User: The target is a DUF4890 domain-containing protein from Sphingobacteriaceae, possibly just one domain of it.

Target: MKRSFFLAGLLFMLSITMVSAQQKKAVFLHKQETMDAIGLDPEQQTKITALTKKSFADINKIRKDTELSDSEKKSKISKVYKKRQQDYEATLTADQLKKYNELKEAAKNQ

Starting nanobody: QVQLVESGGGLVQAGGSLRLSCAASGSIFYGDTMGWYRQAPGKQRELVAAISYDEFIEYADSVKGRFTLSRDNAKNTVYLQMNSLKPEDTAVYYCNVGLHREYWGQGTQVTVSS

Here is the predicted structure of the unmutated complex.
Amino acid sequence: MKRSFFLAGLLFMLSITMVSAQQKKAVFLHKQETMDAIGLDPEQQTKITALTKKSFADINKIRKDTELSDSEKKSKISKVYKKRQQDYEATLTADQLKKYNELKEAAKNQ
Amino acid sequence: QVQLVESGGGLVQAGGSLRLSCAASGSIFYGDTMGWYRQAPGKQRELVAAISYDEFIEYADSVKGRFTLSRDNAKNTVYLQMNSLKPEDTAVYYCNVGLHREYWGQGTQVTVSS
């Protein structure tokens, strides 16, 4: 769905128009809504939550490290997120991963 | 670089509510964390609530269930809704954003009277 309009357009009222300015909702695996939607069992939910907490702690340690430049901090933080994403997906079944990817793709189109 | 504008503090009676906001100007790195800390007189600054870019939120145990942190990424703003306030919540509340821990706001006083 896409917002479009123009005011100066002469045919614009006779043709199709309108898009919503609704902001895309990011899909994050650690959100309960997402876990419910793809059907994670309680053990998987616990694992995802633990991975999320670990990454948060690791990033916070990097943020506080006075010996790192900003460029080094950004690089290390990106690697933490990349590793976490790999571990997230390793927790999912093939069917759950497919649902997760479909949810992410649908969110991009809103 | 990054500038922070904190608002929403004040005096409130116990049981009341306040909403703090912290708007950051400038670019925020994708992996940045934003959050609130507080410092009471004679005490060390302590974490109240923090949110990562991917919207994971961590709260101090003392505020869980009473405080809610939210983030508006389009405005680079975090909000702290503080409900059921207690005299023990009296402190200067500081916002912190980004890679640079020294990017703090000037603080906003929250005073909860009994």
């Amino acid at each position: 769905m896409k917002r479009s309009f123009f005011l100066a357009g002469l045919l614009f009222m006779l043709s199709i128009t309108m898009v919503s300015a609704q902001q895309k909702k990011a899909v994050f695996l650690h959100k309960q809504e997402t876990m419910d939607a793809i059907g994670l069992d309680p053990e998987q939910q616990t694992k995802i939550t633990a991975l999320t907490k670990k990454s948060f702690a690791d990033i916070n340690k990097i943020r506080k490290d006075t010996e790192l430049s900003d460029s080094e901090k950004k690089s290390k933080i990106s690697k933490v997120y990349k590793k976490r994403q790999q571990d997230y997906e390793a927790t999912l079944t093939a069917d759950q991963l497919k649902k997760y990817n479909e949810l992410k793709e649908a969110a991009k189109n809103q | 670089q990054v500038q922070l504008v904190e608002s929403g503090g004040g005096l409130v009676q116990a049981g009341g509510s306040l909403r703090l906001s912290c708007a950051a100007s400038g670019s925020i790195f994708y992996g940045d964390t934003m959050g609130w800390y507080r410092q009471a007189p004679g005490k060390q600054r302590e974490l109240v609530a923090a949110i990562s870019y991917d919207e994971f939120i961590e709260y101090a145990d003392s505020v869980k269930g009473r405080f809610t942190l939210s983030r508006d990424n389009a405005k680079n703003t975090v909000y702290l809704q503080m409900n059921s306030l207690k005299p023990e919540d009296t402190a200067v509340y500081y916002c912190n954003v980004g890679l640079h821990r020294e990017y703090w706001g000037q603080g906003t006083q929250v005073t909860v009277s009994s």

Where is the site?

Advisor: It is mostly helical, spanning target Thr52 to Arg84, plus a loop bearing Phe28, His30 and Lys31. Numbering is sequential along each chain, not an antibody scheme. Every structure and outcome here comes from computation rather than experiment.

User: With the starting design as the parent, what does E55Q+G98K do? CDR2's Glu55 contacts target Phe28 and salt-bridges to Lys31; CDR3's Gly98 makes a backbone hydrogen bond to target Arg63.

Advisor: Predicted affinity decreases sharply, and no reliable pose emerges. Glutamine cannot keep the salt bridge, and lysine may repel target Arg63.

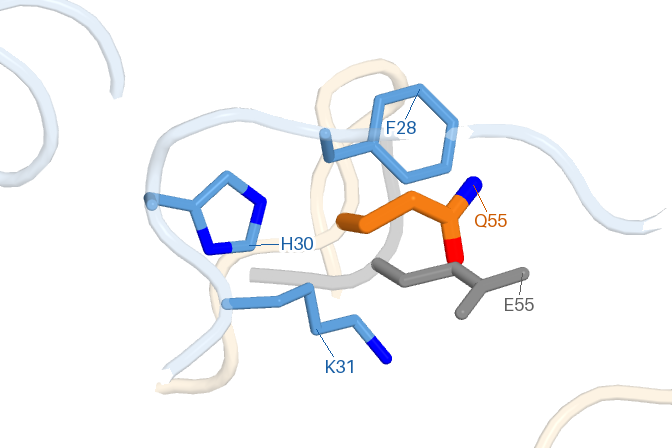
E55Q overlaid on the parent's pose near target Phe28, His30 and Lys31, with the old side chain gray, the new orange and the target blue. Here and below, any dashes link polar atoms that lie close in one sampled model; the text goes by what most predictions agree on, which may be fewer bonds.

User: And Y53S+E55D? CDR2's Tyr53 grazes target Phe28 and Tyr81, while Glu55 pairs with target Lys31.

Advisor: There is a large decrease in predicted affinity, with placement uncertain. Aspartate keeps the charge but may fall short, and serine removes an aromatic ring.

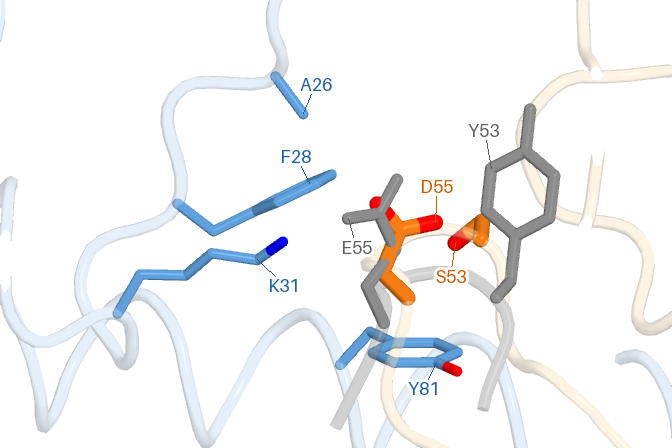
Y53S+E55D near target Phe28, Lys31 and Tyr81.

User: What about G98L+L99M in CDR3? Gly98 bonds to target Arg63, and Leu99 brushes target Arg63, Lys74 and Ile77.

Advisor: Predicted affinity decreases steeply, leaving no dependable pose. Any side chain at 98 might crowd that backbone bond.

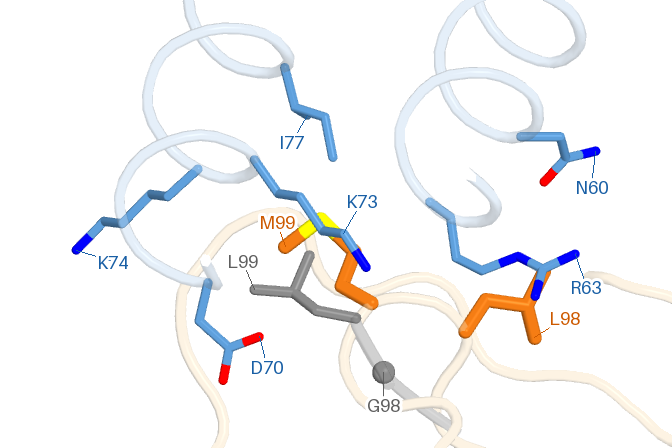
G98L+L99M near target Arg63, Lys74 and Ile77.

User: Next is T33D+D54V. CDR1's Thr33 rests on target Phe56. CDR2's Asp54 touches target Phe28, makes a backbone hydrogen bond to His30 and salt-bridges to Arg84.

Advisor: Predicted affinity decreases greatly, and the complex is uncertain. Valine cannot pair with target Arg84, and aspartate probably suits an aromatic face poorly.

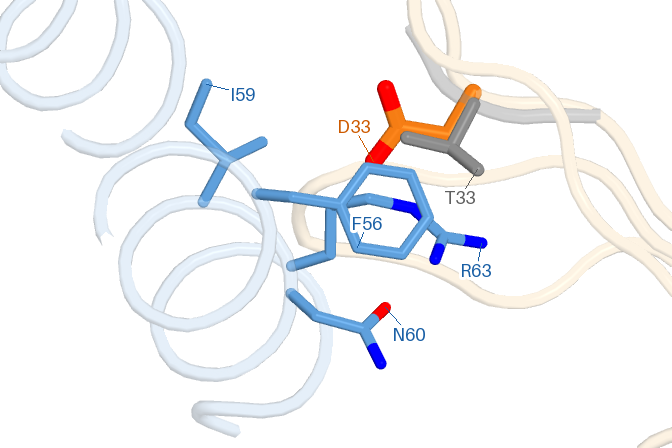
T33D overlaid on the parent's pose near target Phe56 and Arg63.

User: How does Y53G+H100Y fare? Tyr53 skims target Phe28 and Tyr81; CDR3's His100 lies against target Asp70.

Advisor: It brings a large decrease in predicted affinity, without a trustworthy pose. Glycine may loosen CDR2, though the two effects cannot be separated.

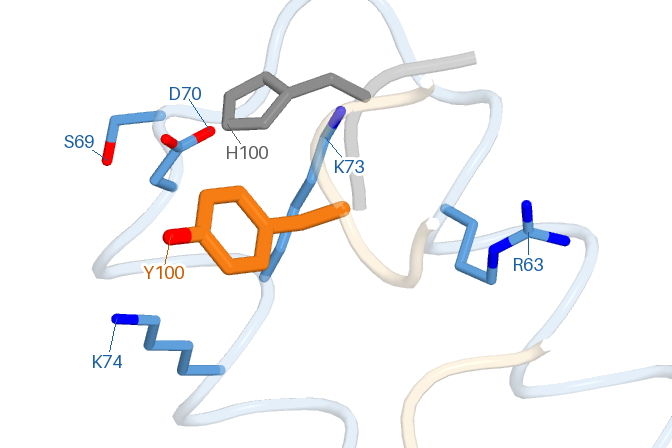
H100Y overlaid on the parent's pose near target Asp70, Lys73 and Lys74.

User: And F29E+E55I? CDR1's Phe29 has no consistent target contact; Glu55 meets target Phe28 and Lys31.

Advisor: Predicted affinity decreases heavily, with no settled pose. Isoleucine forfeits the salt bridge, while replacing Phe29 could disturb CDR1's shape.

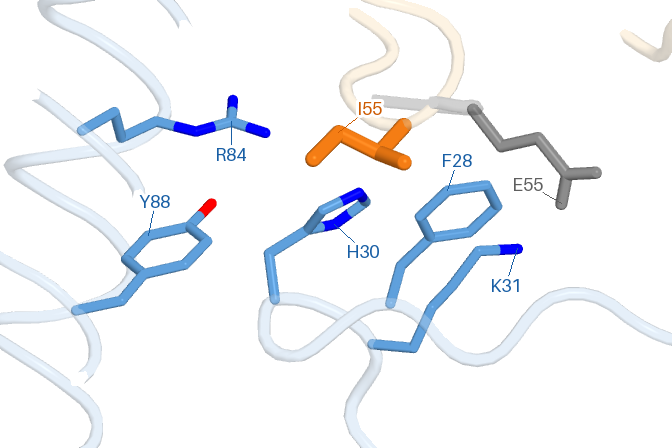
E55I overlaid on the parent's pose near target Phe28 and Lys31.

User: What of S52A+Y53D in CDR2? Ser52 sits against target Phe56, and Tyr53 lightly touches target Phe28 and Tyr81.

Advisor: The decrease in predicted affinity is large, and the placement doubtful. Aspartate may be a poor substitute for a ring among aromatic neighbors.

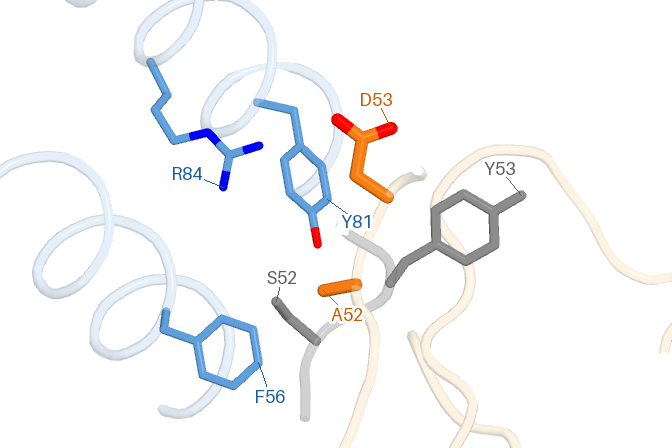
S52A+Y53D near target Phe56 and Tyr81.

User: Then E55G+E58N? Glu55 pairs with target Lys31, and CDR2's Glu58 leans on target Phe56.

Advisor: Predicted affinity decreases sharply, and no clear pose forms. Both mutations remove negative charge, probably a handicap at this lysine-rich site.

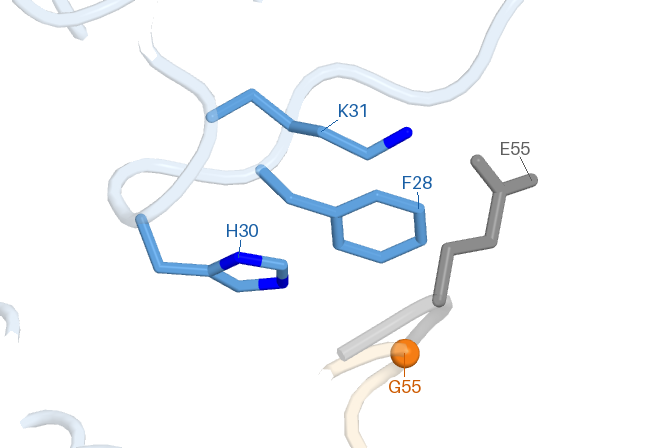
E55G overlaid on the parent's pose near target Phe28 and Lys31.

User: How about F56H+L99W? The binder's Phe56, in CDR2, contacts target His30, Thr52, Lys53 and Phe56. Leu99 grazes target Arg63, Lys74 and Ile77.

Advisor: Again predicted affinity decreases greatly, with no reliable pose. Histidine offers less hydrophobic surface, and tryptophan may be too bulky.

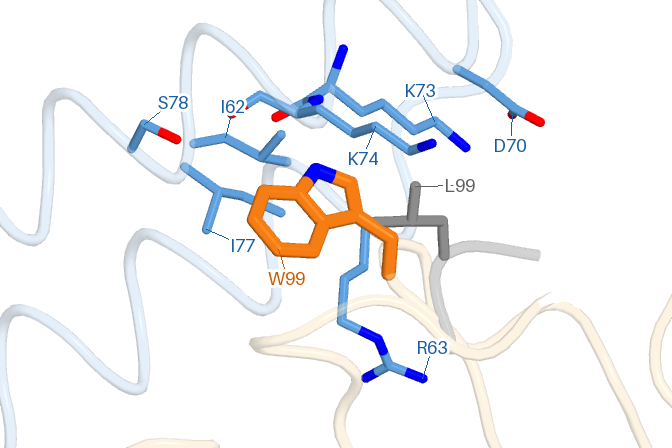
L99W overlaid on the parent's pose near target Arg63, Lys74 and Ile77.

User: And S52T+F56Y? Binder Ser52 and Phe56 both touch target Phe56, the latter also meeting target His30, Thr52 and Lys53.

Advisor: Predicted affinity increases greatly, making this the parent. Binder Thr52 and Tyr56 keep those contacts, except with His30. The pose shifts: framework Leu47 reaches target Phe56, Glu58 salt-bridges to target Lys53, and CDR3's Glu102 meets target Arg63. The added methyl and hydroxyl may favor this seating, but neither is tested alone.

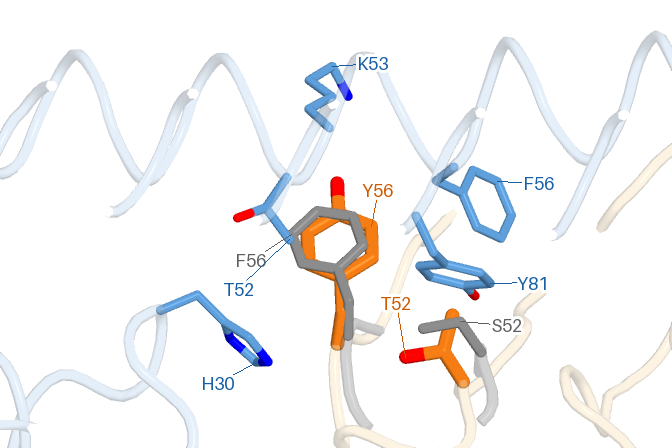
S52T+F56Y near target Thr52, Lys53 and Phe56.

User: What does T52I+R101D do? Binder Thr52 touches target Phe56, and CDR3's Arg101 salt-bridges to target Asp70.

Advisor: Predicted affinity decreases steeply, and the pose becomes uncertain. Charge reversal probably turns attraction into repulsion, and isoleucine may crowd the ring.

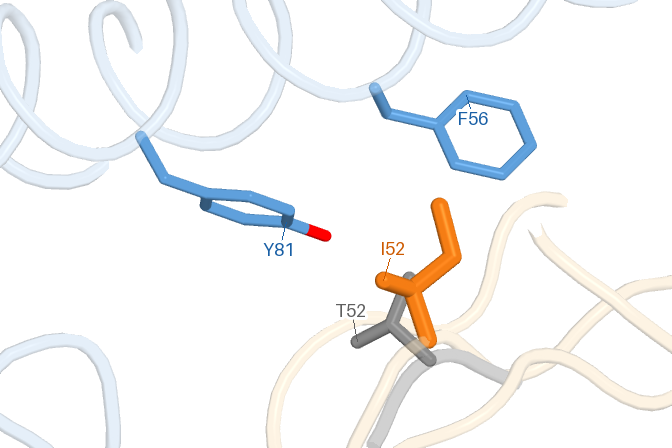
T52I overlaid on the parent's pose near target Phe56 and Tyr81.

User: Next is E58L+H100R. Glu58 pairs with target Lys53 and touches Phe56; His100 contacts target Asp70 and Lys74.

Advisor: A large decrease in predicted affinity follows, with no convincing pose. Leucine gives up the salt bridge, and arginine may be repelled by nearby target lysines.

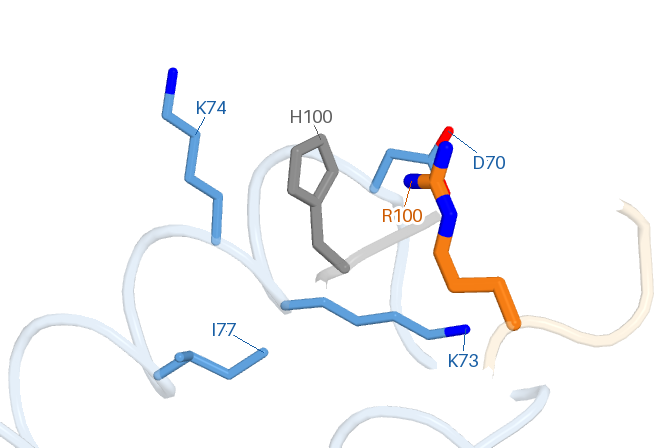
E58L+H100R is represented by H100R, overlaid on the parent's pose near target Asp70, Lys73 and Lys74.

User: And T33A+H100Y? Thr33 now only brushes target Arg63, while His100 rests on target Asp70 and Lys74.

Advisor: Predicted affinity increases, so this becomes the parent. Ala33 has no consistent contact, while Tyr100 keeps both partners and adds target Lys73. Its larger ring plausibly lies along the lysines' hydrocarbon stems, though alanine may contribute too. H100Y's earlier poor showing came with Y53G and a different parent.

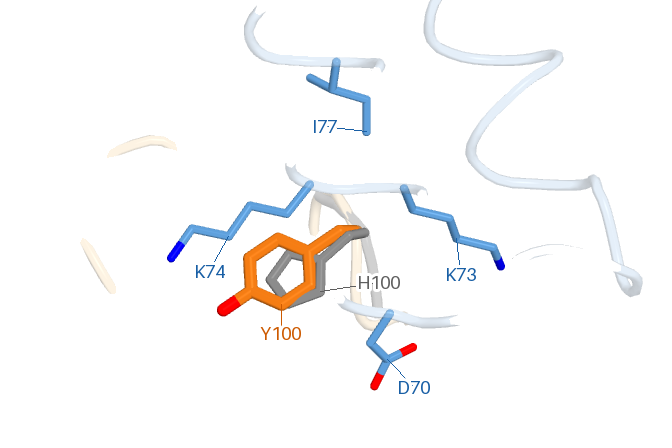
H100Y near target Asp70, Lys73 and Lys74.

User: What about Y56F+Y100W? Tyr56 contacts target Thr52, Lys53 and Phe56; Tyr100 contacts target Asp70, Lys73 and Lys74.

Advisor: Predicted affinity decreases greatly. Binder Phe56 keeps the same partners, but Trp100 loses target Asp70. Also gone are framework Tyr37's hydrogen bond to target Asn60 and the salt bridges from Glu58 to target Lys53 and Glu102 to target Lys64. Either ring change may subtly reseat the binder.

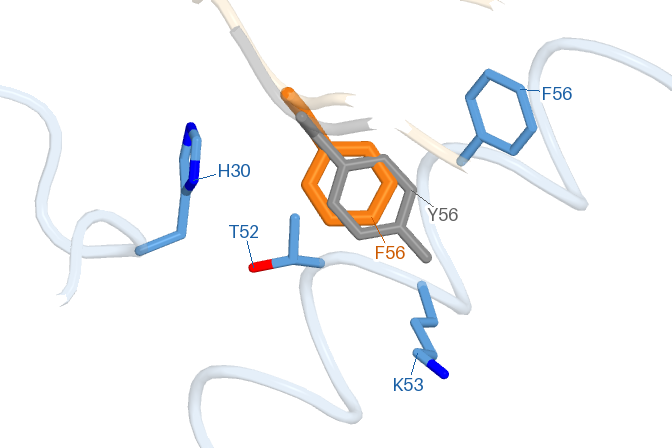
Y56F near target Thr52, Lys53 and Phe56.

User: Then N96T+Y100G? CDR3's Asn96 hydrogen-bonds to target Arg63, and Tyr100 covers target Asp70, Lys73 and Lys74.

Advisor: The decrease in predicted affinity is steep, with no dependable pose. Glycine removes the ring's packing, and threonine may not reach the arginine.

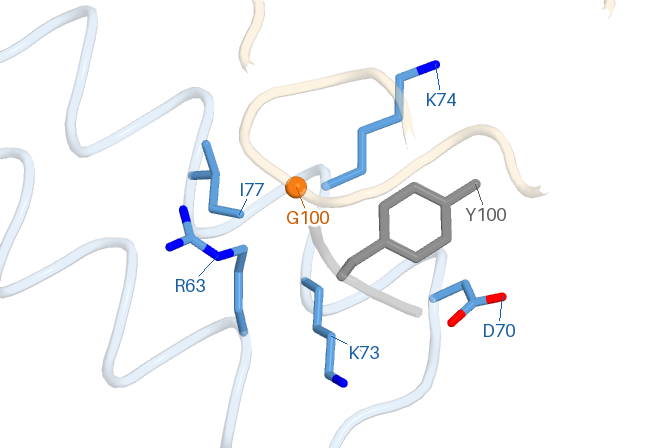
Y100G near target Asp70, Lys73 and Lys74.

User: How does D54N+L99A fare? Asp54 engages target Phe28, His30 and Arg84. Leu99 now contacts target Ile77 and makes a backbone hydrogen bond to Arg63.

Advisor: Predicted affinity decreases sharply, and placement is unclear. Asparagine keeps the shape without the charge for target Arg84, while alanine probably falls short of Ile77.

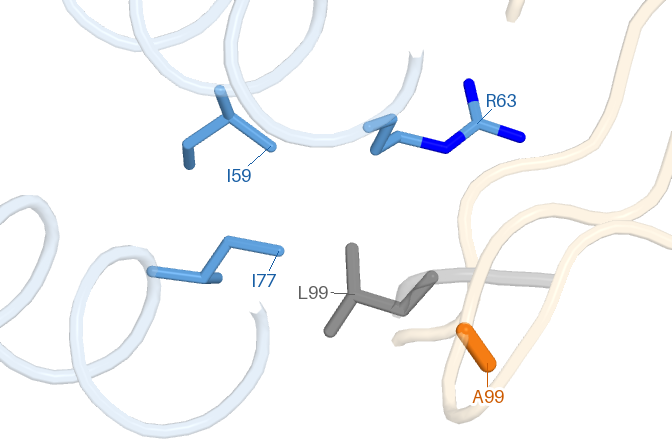
L99A overlaid on the parent's pose near target Arg63 and Ile77.

User: And T52K+D54G? Binder Thr52 sits on target Phe56, and Asp54 salt-bridges to target Arg84.

Advisor: There is a large decrease in predicted affinity and no reliable pose. Glycine loses the bridge, and lysine probably adds unwelcome bulk and positive charge.

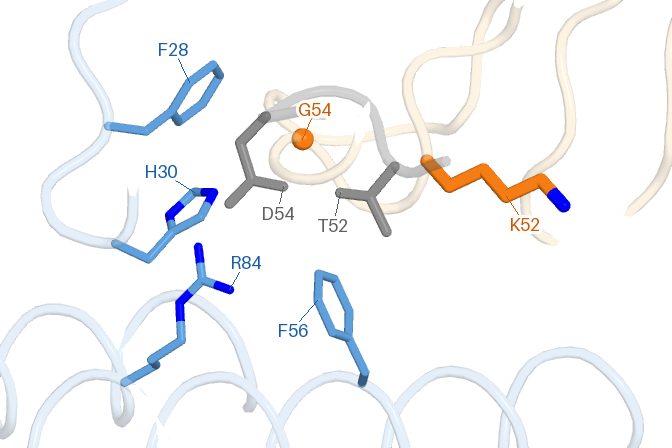
T52K+D54G near target Phe56 and Arg84.

User: What of Y56N+L99N? Tyr56 lies against target Thr52, Lys53 and Phe56, and Leu99 against target Ile77.

Advisor: Predicted affinity decreases heavily, leaving the pose in doubt. Small polar side chains likely cannot replace this hydrophobic packing.

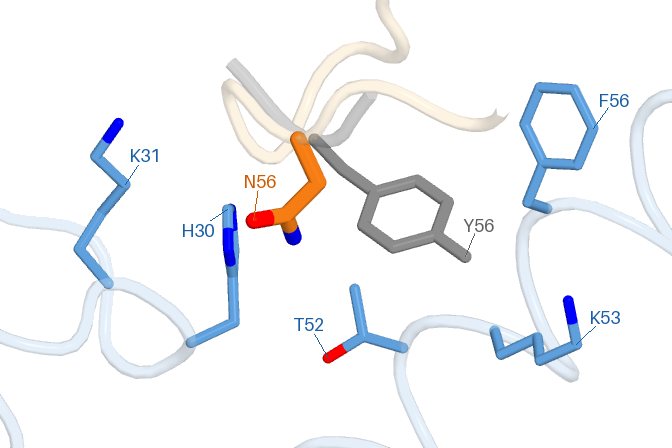
Y56N overlaid on the parent's pose near target Thr52, Lys53 and Phe56.

User: Which design is best overall?

Advisor: The one carrying T33A+S52T+F56Y+H100Y, with a confidently modelled interface and far higher predicted affinity than the start.

Final nanobody: QVQLVESGGGLVQAGGSLRLSCAASGSIFYGDAMGWYRQAPGKQRELVAAITYDEYIEYADSVKGRFTLSRDNAKNTVYLQMNSLKPEDTAVYYCNVGLYREYWGQGTQVTVSS

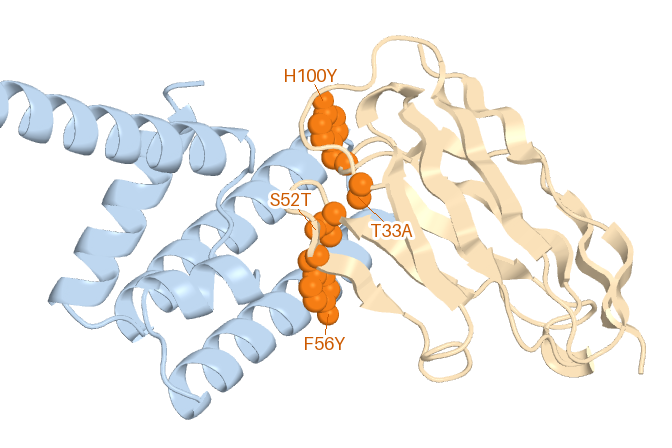
The final complex, with the target pale blue, the binder pale orange and side chains differing from the start as orange spheres.

User: What does this target want from a binder?

Advisor: The predictions favor close packing around target Phe56, supplied by binder Leu47, Ala50, Thr52, Tyr56 and Glu58. They also favor Tyr53 against target Tyr81, Leu99 against target Ile77, and Tyr100 across target Asp70, Lys73 and Lys74.

Acidic side chains suit the surrounding positive charges: binder Asp54 pairs with target Arg84, Glu55 with Lys31, Glu58 with Lys53, and Glu102 with Arg63 and Lys64. Binder Arg101 complements target Asp70. Hydrogen bonds link binder Asn96 and the backbone of Gly98 and Leu99 to target Arg63, and binder Tyr37 to target Asn60 and Lys64.

Since mutations come in pairs, individual preferences remain inferences. Still, the predictions argue against removing those charges, replacing the tyrosines or Leu99, or putting long side chains at binder positions 52 and 98.